# Substitutions in a nanobody against a Demequina transcriptional regulator

The target is a helix-turn-helix transcriptional regulator from Demequina.

Target sequence: MPPRRTRPRDLGSDWPDRVVDDPAGEVARRIAVALRTATAGLSLRQVAEATGVNYTTVRDVLLGNTFGDSITISRLEIGLGVALWPADFTAAAARRRGVADDAEAP

Starting nanobody, numbered sequentially along its chain: EVQLVESGGGLVQPGGSLTLSCAASGSLSSFLAMAWYRQAPGKKRELVAGIHSGGSTLYMDSVKGRFTISRDNAKNSVYLQMNSLRAEDTAVYYCAAPPRKSPGEQYWGQGTLVTVSS

In silico complex, binder last:
């Protein structure tokens, strides 16, 4: 049985203000920032009603207590009518990993 | 403390353009994000566009390609450039900025009316 899951906020400091060095943690931070932006004028209850994602899960995504699975992120995006996934960041990280895996680069 | 003041609303014909401004007192560096919302008569307030402190943006689908959000940290201001306006864009437009520390809390401006009518 694995230990309690590492939370996104545990991969960095000053959630969500400080960039997280771990790419998965930074994805979670950017989702939380985008979610905060998209819900700037909504209570957590209103977000839950619009998306079908329960209040506790919305709060936990915002606070960095959970990564949010693909079902959760999809429901948030569809319910709010905006993209939350940081596609430019993950594409750039994927390109760097492909280049950085060259064994000839020191 | 932060106060947000919107301006730039008015009456415009369909196909026209307007630029909305939101001036913030205090430091925008205390916020990760700022967003524009709108509320049409008899409808719920809805997100229009938002901008992250790092410069990335998000838009509701119905305004993509027509509206552009930007920010100028030196002027403590956020802008919404609205092009190709349609009757359904008629609403009171509000800027909002959630504080970094408290999810679900918000600062709001007073709103600026945009009317798109022939």
């Amino acid at each position: 049985m694995p230990p309690r899951r590492t939370r996104p906020r545990d991969l960095g400091s000053d959630w969500p203000d400080r960039v997280v060095d771990d790419p998965a943690g930074e994805v979670a931070r950017r989702i939380a920032v985008a979610l905060r932006t998209a819900t700037a004028g909504l209570s957590l209850r209103q977000v839950a009603e619009a998306t079908g994602v329960n209040y506790t899960t919305v709060r936990d995504v915002l606070l960095g207590n959970t990564f949010g699975d693909s079902i959760t992120i999809s429901r948030l995006e569809i319910g709010l009518g905006v993209a939350l996934w940081p596609a430019d960041f993950t594409a750039a990280a994927a390109r760097r990993r492909g280049v950085a895996d060259d064994a000839e680069a020191p | 403390e932060v106060q947000l003041v919107e301006s730039g609303g008015g009456l415009v014909q369909p196909g026209g353009s307007l630029t909305l401004s939101c001036a913030a007192s205090g430091s925008l560096s205390s916020f990760l994000a700022m967003a524009w919302y709108r509320q049409a008569p008899g409808k719920k307030r809805e997100l229009v566009a938002g901008i992250h402190s790092g410069g990335s943006t998000l838009y509701m689908d119905s305004v993509k390609g027509r509206f552009t959000i930007s920010r100028d940290n030196a002027k403590n201001s956020v802008y919404l450039q609205m092009n190709s306006l349609r009757a359904e864009d008629t609403a009171v437009y509000y800027c909002a900025a959630p504080p970094r520390k408290s999810p679900g809390e918000q600062y709001w401006g007073q709103g600026t009316l945009v009317t798109v009518s022939s």

Every structure here, and every gain, loss or neutral effect, is a computational estimate rather than a measurement.

## 1. Tyrosine in place of Leu32

My read on this substitution is a large predicted loss in affinity. In the starting nanobody, Leu32 of CDR1 only grazes target Arg36, and with tyrosine there is no reliable pose. The bigger ring may fit poorly in this binding arrangement.

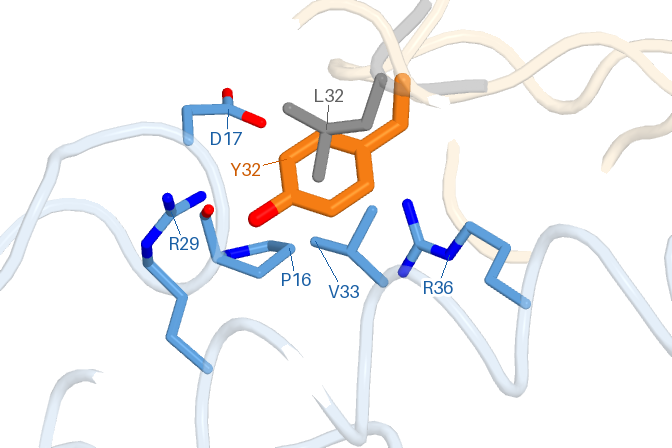
Tyrosine (orange) in place of Leu32 (gray), overlaid on the earlier pose, with target residues including Val33 and Arg36 in blue. These views use one predicted model apiece and draw its polar contacts as dashes; the text follows the consensus of the predictions, so the two can differ.

## 2. Leucine in place of Ala96, glycine in place of Arg100

Once both CDR3 substitutions are made, the nanobody is expected to grip far more loosely than the current lead. Ala96 brushes target Ala40, while Arg100 forms a salt bridge with target Asp17 and a backbone hydrogen bond to target Arg36. The variant cannot be placed with confidence. Either the lost charge pair or the added bulk could be responsible.

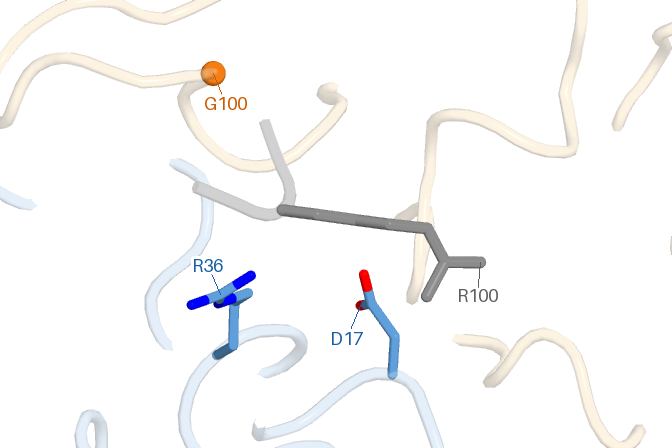
Glycine in place of Arg100, overlaid on the earlier pose beside target Asp17 and Arg36.

## 3. Tryptophan in place of Gln106

Built from the current lead, this variant is predicted to be the weaker binder. Gln106 in CDR3 rests against target Gly41, whereas tryptophan leaves the pose uncertain. A rigid indole may be harder to accommodate than a flexible, polar glutamine.

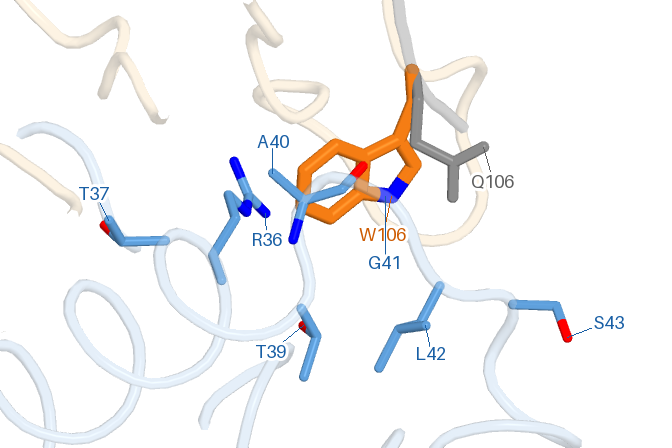
Tryptophan in place of Gln106, overlaid on the earlier pose near target Ala40, Gly41 and Leu42.

## 4. Threonine in place of Pro98

The model says this substitution greatly weakens the interface. Pro98 in CDR3 lies against target Arg36 and Ala40, and no convincing pose emerges with threonine. Proline offers both a nonpolar surface and a restrained backbone, and the loop may depend on either.

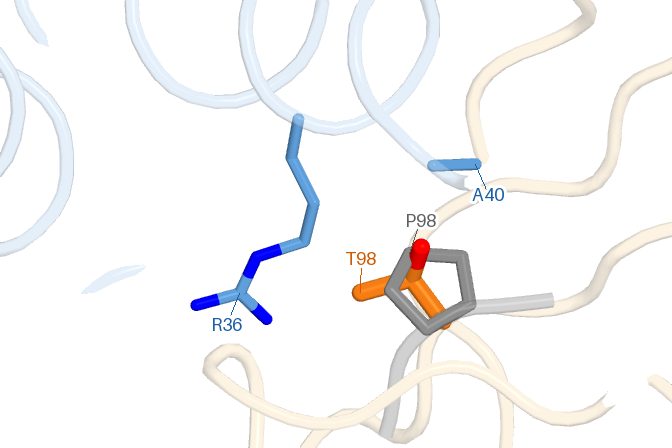
Threonine in place of Pro98, overlaid on the earlier pose beside target Arg36 and Ala40.

## 5. Glycine in place of Glu105

Against this target, the substitution is computed to be favorable. Neither residue makes a lasting target contact from this CDR3 position, so the contacts do not explain the gain. Removing a charge or freeing the backbone might help. The variant becomes the current lead.

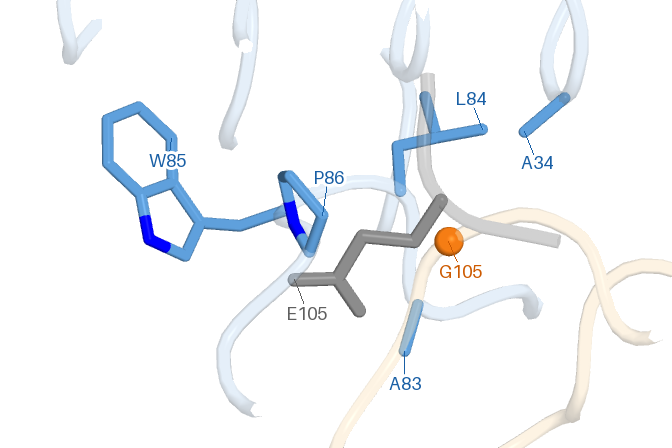
Glycine in place of Glu105, with the previous binder overlaid on the new pose near target Ala83, Leu84 and Trp85.

## 6. Aspartate in place of Gly50

The prediction for this variant is a binder likely far looser than the current lead. Gly50 in CDR2 has no persistent target contact, and aspartate yields no dependable pose. There may be too little room, or too little water, for a charged side chain here.

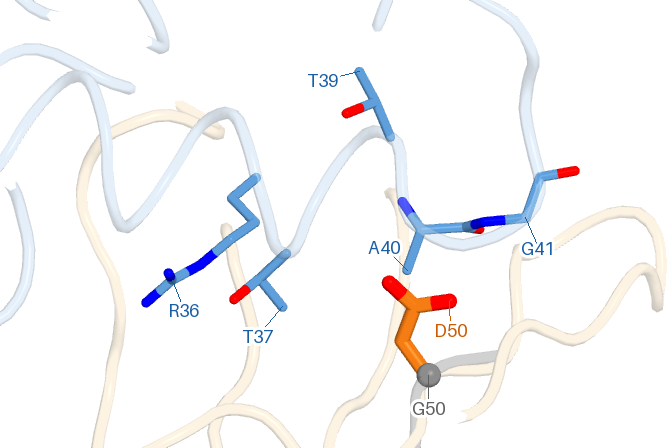
Aspartate in place of Gly50, overlaid on the earlier pose near target Thr37, Ala40 and Gly41.

## 7. Histidine in place of Ala35

I read this prediction as a probable large drop in affinity. Ala35 in CDR1 lightly touches target Thr37, and the histidine variant has no well-defined placement. Its ring could crowd a space that suits a methyl group.

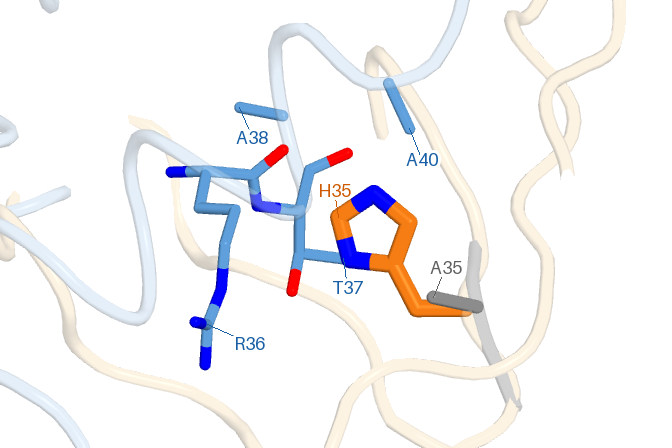
Histidine in place of Ala35, overlaid on the earlier pose near target Arg36, Thr37 and Ala38.

## 8. Valine in place of Leu58

With this substitution made, the nanobody is predicted to hold the target far more tightly. In the current lead, Leu58 of CDR2 has no stable contact, but valine packs against target Ala40 and Gly41.

The pose also shifts: nanobody Pro103 now meets target Ala87, and nanobody Gly104 forms a backbone-to-backbone hydrogen bond with target Trp85. The shorter side chain may let the whole nanobody settle differently, which would explain so large an effect from one carbon. Val58 is carried forward alongside Gly105.

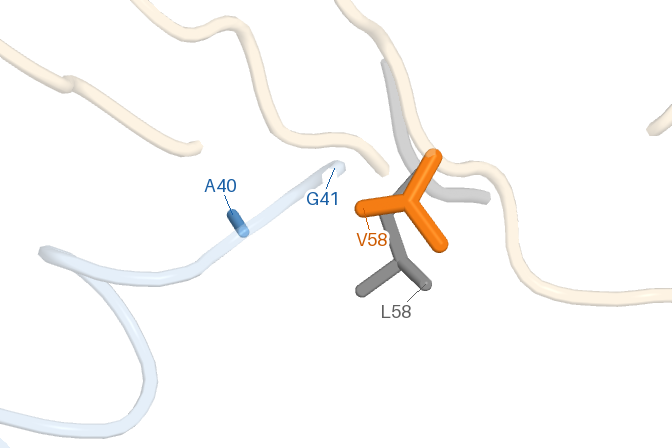
Valine in place of Leu58, with target Ala40 and Gly41.

## 9. Alanine in place of Gly50, glycine in place of Ser56

This double variant of the current lead is modelled as the stronger binder. Both sites are in CDR2. Position 50 skims target Ala40 before and after, while position 56 gives up its packing against target Gly41.

Elsewhere, nanobody Leu32 trades target Gly81 for Ala38 and Val82, and nanobody Trp108 gains target Val33. Nanobody Ala33 and His52 lose their packing against target Ala38 and Leu42, respectively. Better nonpolar packing may outweigh those losses, though neither substitution can be credited alone. Both join the current lead.

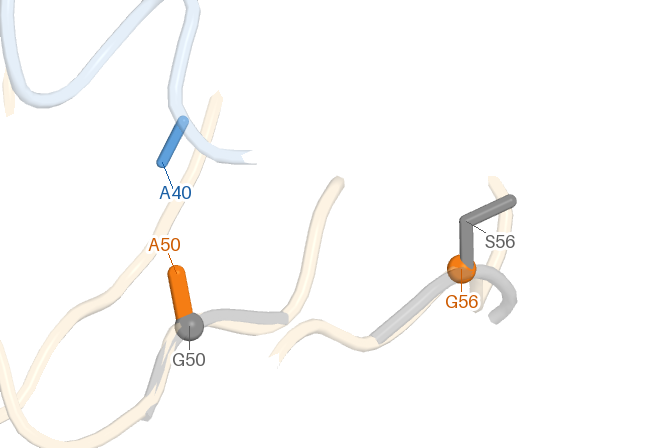
Alanine in place of Gly50 and glycine in place of Ser56, with the previous binder overlaid on the new pose near target Ala40.

## 10. Aspartate in place of Leu32

For binding this target, the computed verdict is strongly unfavorable. Leu32 now sits against target Ala38 and Val82, and aspartate leaves no trustworthy pose. This nonpolar patch probably cannot repay the cost of stripping water from a carboxylate.

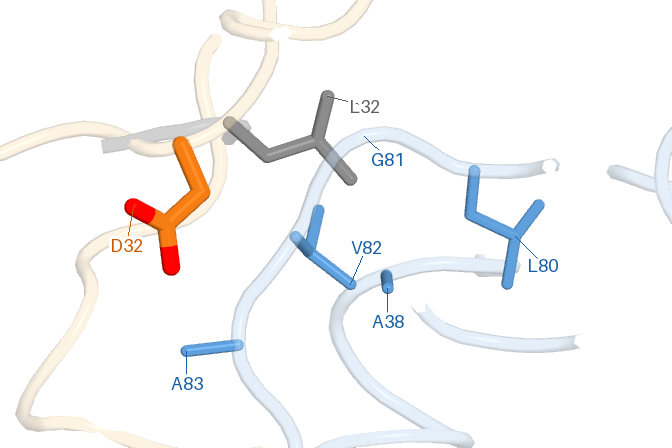
Aspartate in place of Leu32, with target Ala38, Gly81 and Val82.

## 11. Isoleucine in place of Pro103

According to the model, this substitution weakens the interface considerably. Pro103 in CDR3 packs against target Ala87 and Asp88, while isoleucine keeps only the Asp88 contact. Being nonpolar seems insufficient here, which points to proline's compact ring or its hold on the backbone.

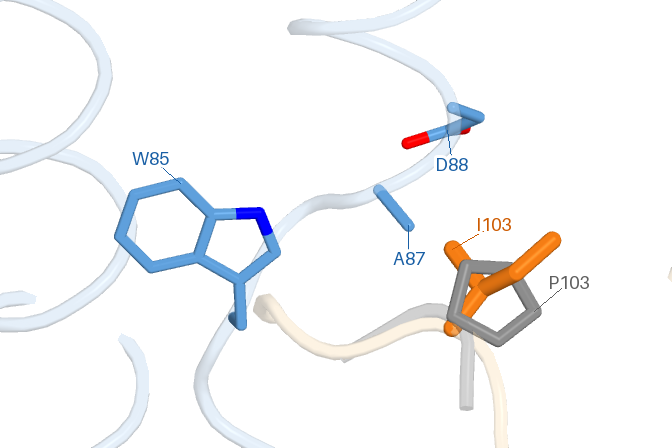
Isoleucine in place of Pro103, with target Trp85, Ala87 and Asp88.

## 12. Tyrosine in place of Leu32

This variant's predicted binding is likely on par with the current lead. Tyrosine keeps leucine's contacts with target Ala38 and Val82 and also reaches target Leu80 and Gly81. The wider footprint brings no clear benefit, so Leu32 stays.

The same substitution is very costly in variant 1. The pose has since shifted, and position 32 now faces a surface that apparently has room for the ring.

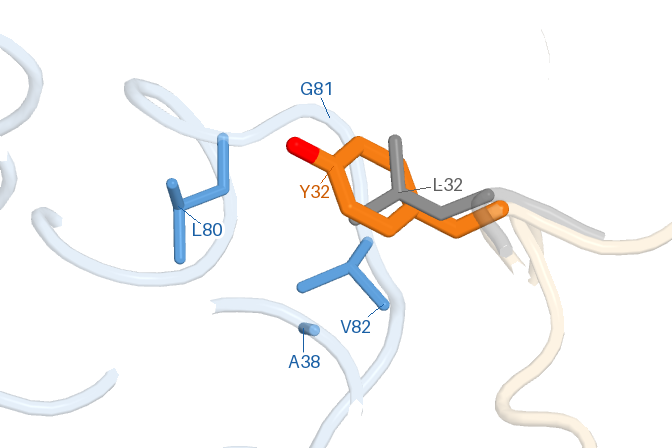
Tyrosine in place of Leu32, with target Ala38, Leu80, Gly81 and Val82.

## 13. Serine in place of Pro103

My reading here is a steep loss in predicted affinity. Proline's packing against target Ala87 and Asp88 gives way to backbone hydrogen bonds with the same residues, and nanobody Pro99 gains packing against target Ala83.

However, nanobody Gly104 loses its backbone bond to target Trp85, and nanobody Gly105 loses those to target Ala83 and Leu84. This suggests that proline holds its neighbors in position to pair with the target.

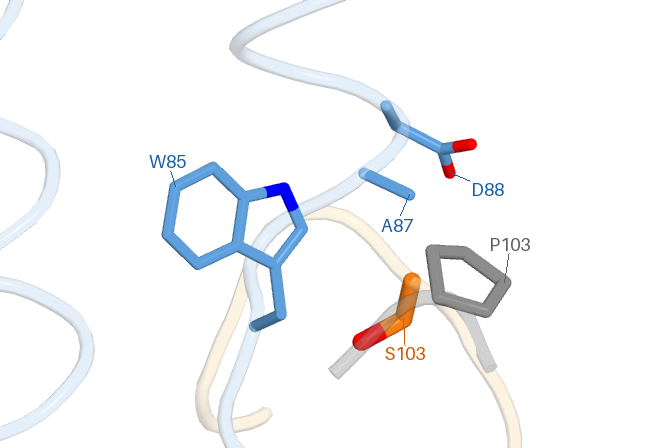
Serine in place of Pro103, with target Trp85, Ala87 and Asp88.

## 14. Glycine in place of Pro99

After this CDR3 substitution, the expected grip is much looser than the current lead's. The backbone hydrogen bond to target Ala83 survives, and nanobody Lys44 picks up target Asp14. Yet nanobody Leu32 and Val58 lose contact with target Val82 and Gly41, respectively. A more flexible loop may unsettle packing well beyond the substituted site.

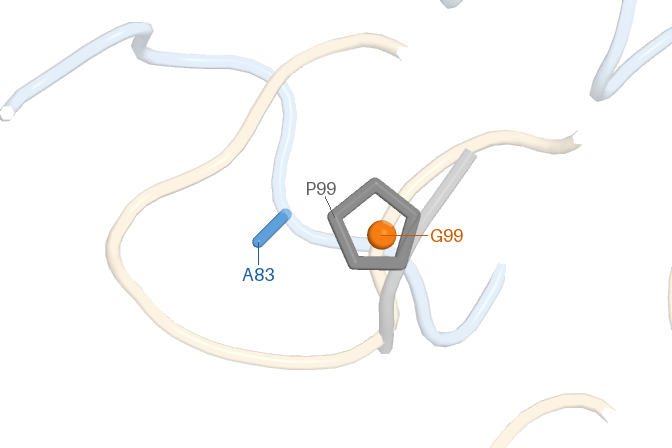
Glycine in place of Pro99, with target Ala83.

## 15. Aspartate in place of Leu32, tyrosine in place of Ser102

Made from the current lead, this variant is computed to be much the weaker binder. Leu32 packs against target Ala38 and Val82, and Ser102 in CDR3 just grazes target Ala83 and Ala87. With both replaced, the pose is unresolved. Aspartate alone causes a large loss in variant 10, so the tyrosine's effect remains unknown.

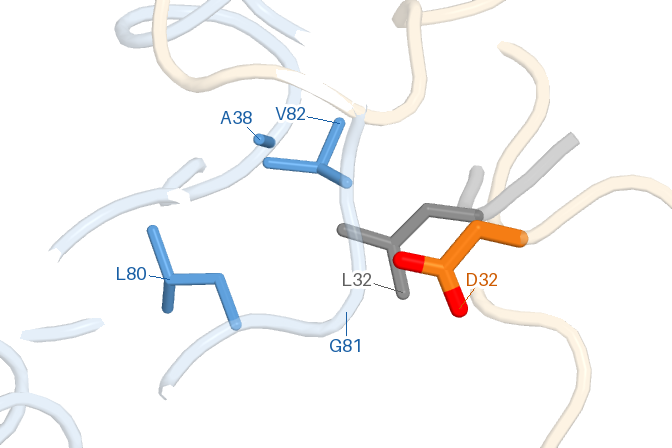
Aspartate in place of Leu32, overlaid on the earlier pose near target Ala38 and Val82.

## 16. Tyrosine in place of Pro103

The model has this substitution sharply weakening the interface. Where proline fits against target Ala87 and Asp88, tyrosine produces no credible pose. Aliphatic, small polar and aromatic replacements all fare poorly, consistent with a need for proline's particular geometry.

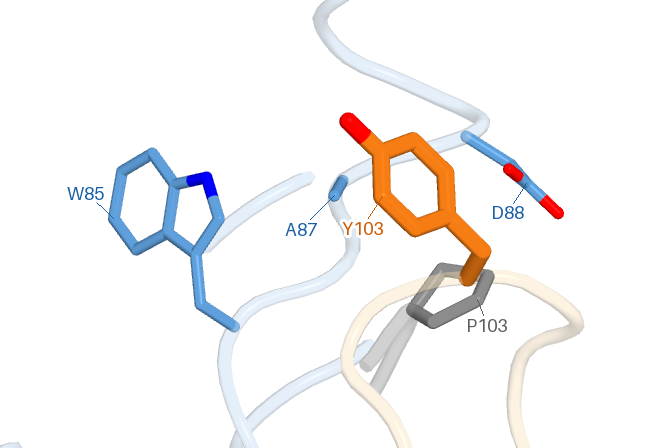
Tyrosine in place of Pro103, with target Trp85, Ala87 and Asp88.

## 17. Serine in place of Gly105

The predicted effect on target binding is unfavorable. In the current lead, Gly105 pairs its backbone with those of target Ala83 and Leu84. Serine instead hydrogen bonds to target Arg30, while nanobody Leu32 and Pro98 gain packing against target Leu80 and Ala34, respectively. These additions apparently do not make up for the close backbone approach that glycine allows.

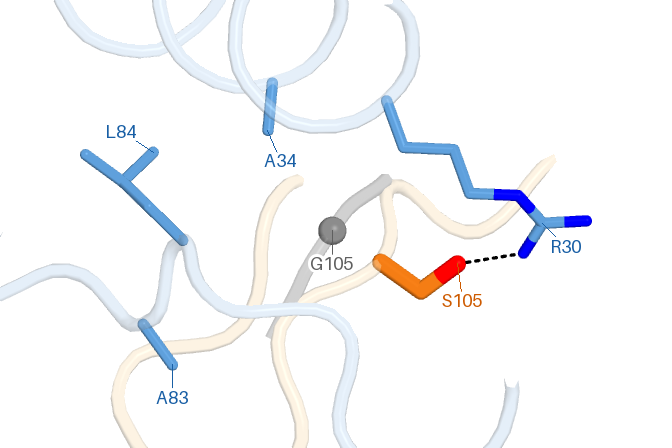
Serine in place of Gly105, with target Arg30, Ala34, Ala83 and Leu84.

## What this target wants from a binder

The best design overall is variant 9, predicted to bind far better than the start. It carries alanine in place of Gly50, glycine in place of Ser56, valine in place of Leu58 and glycine in place of Glu105.

Final sequence: EVQLVESGGGLVQPGGSLTLSCAASGSLSSFLAMAWYRQAPGKKRELVAAIHSGGGTVYMDSVKGRFTISRDNAKNSVYLQMNSLRAEDTAVYYCAAPPRKSPGGQYWGQGTLVTVSS

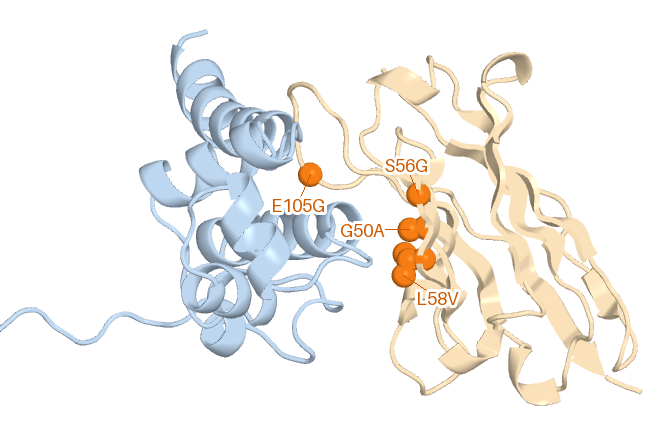
The whole final complex, with the target in pale blue, the nanobody in pale orange and side chains that differ from the start as orange spheres.

The predictions favor a CDR3 that pairs backbone to backbone with a target loop. In the confidently modelled final complex, nanobody Pro99 bonds with target Ala83, Gly104 with target Trp85, and Gly105 with target Ala83 and Leu84, while Pro103 rests on target Ala87 and Asp88. Prolines at 99 and 103 appear to set the loop's shape, and glycine at 105 seems to let it lie close.

They also favor largely nonpolar packing around that loop. Nanobody Leu32 covers target Ala38 and Val82, where tyrosine does about as well, and nanobody Pro98 meets target Thr37, Ala38 and Val82. The nanobody's compact Val58 fits against target Ala40 and Gly41, while its Leu47 packs against Ala40 and its His52 bonds to that residue's backbone. Along the target helix, nanobody Tyr37 and Gln106 hydrogen bond to target Thr37, and nanobody Trp108 covers target Val33.

The predictions disfavor aspartate at nanobody positions 32 and 50, replacing Pro99 or Pro103, and trading backbone pairing at 105 for a side-chain hydrogen bond. Histidine at 35, threonine at 98 and tryptophan at 106 also fare poorly, though that evidence comes from before the pose shift.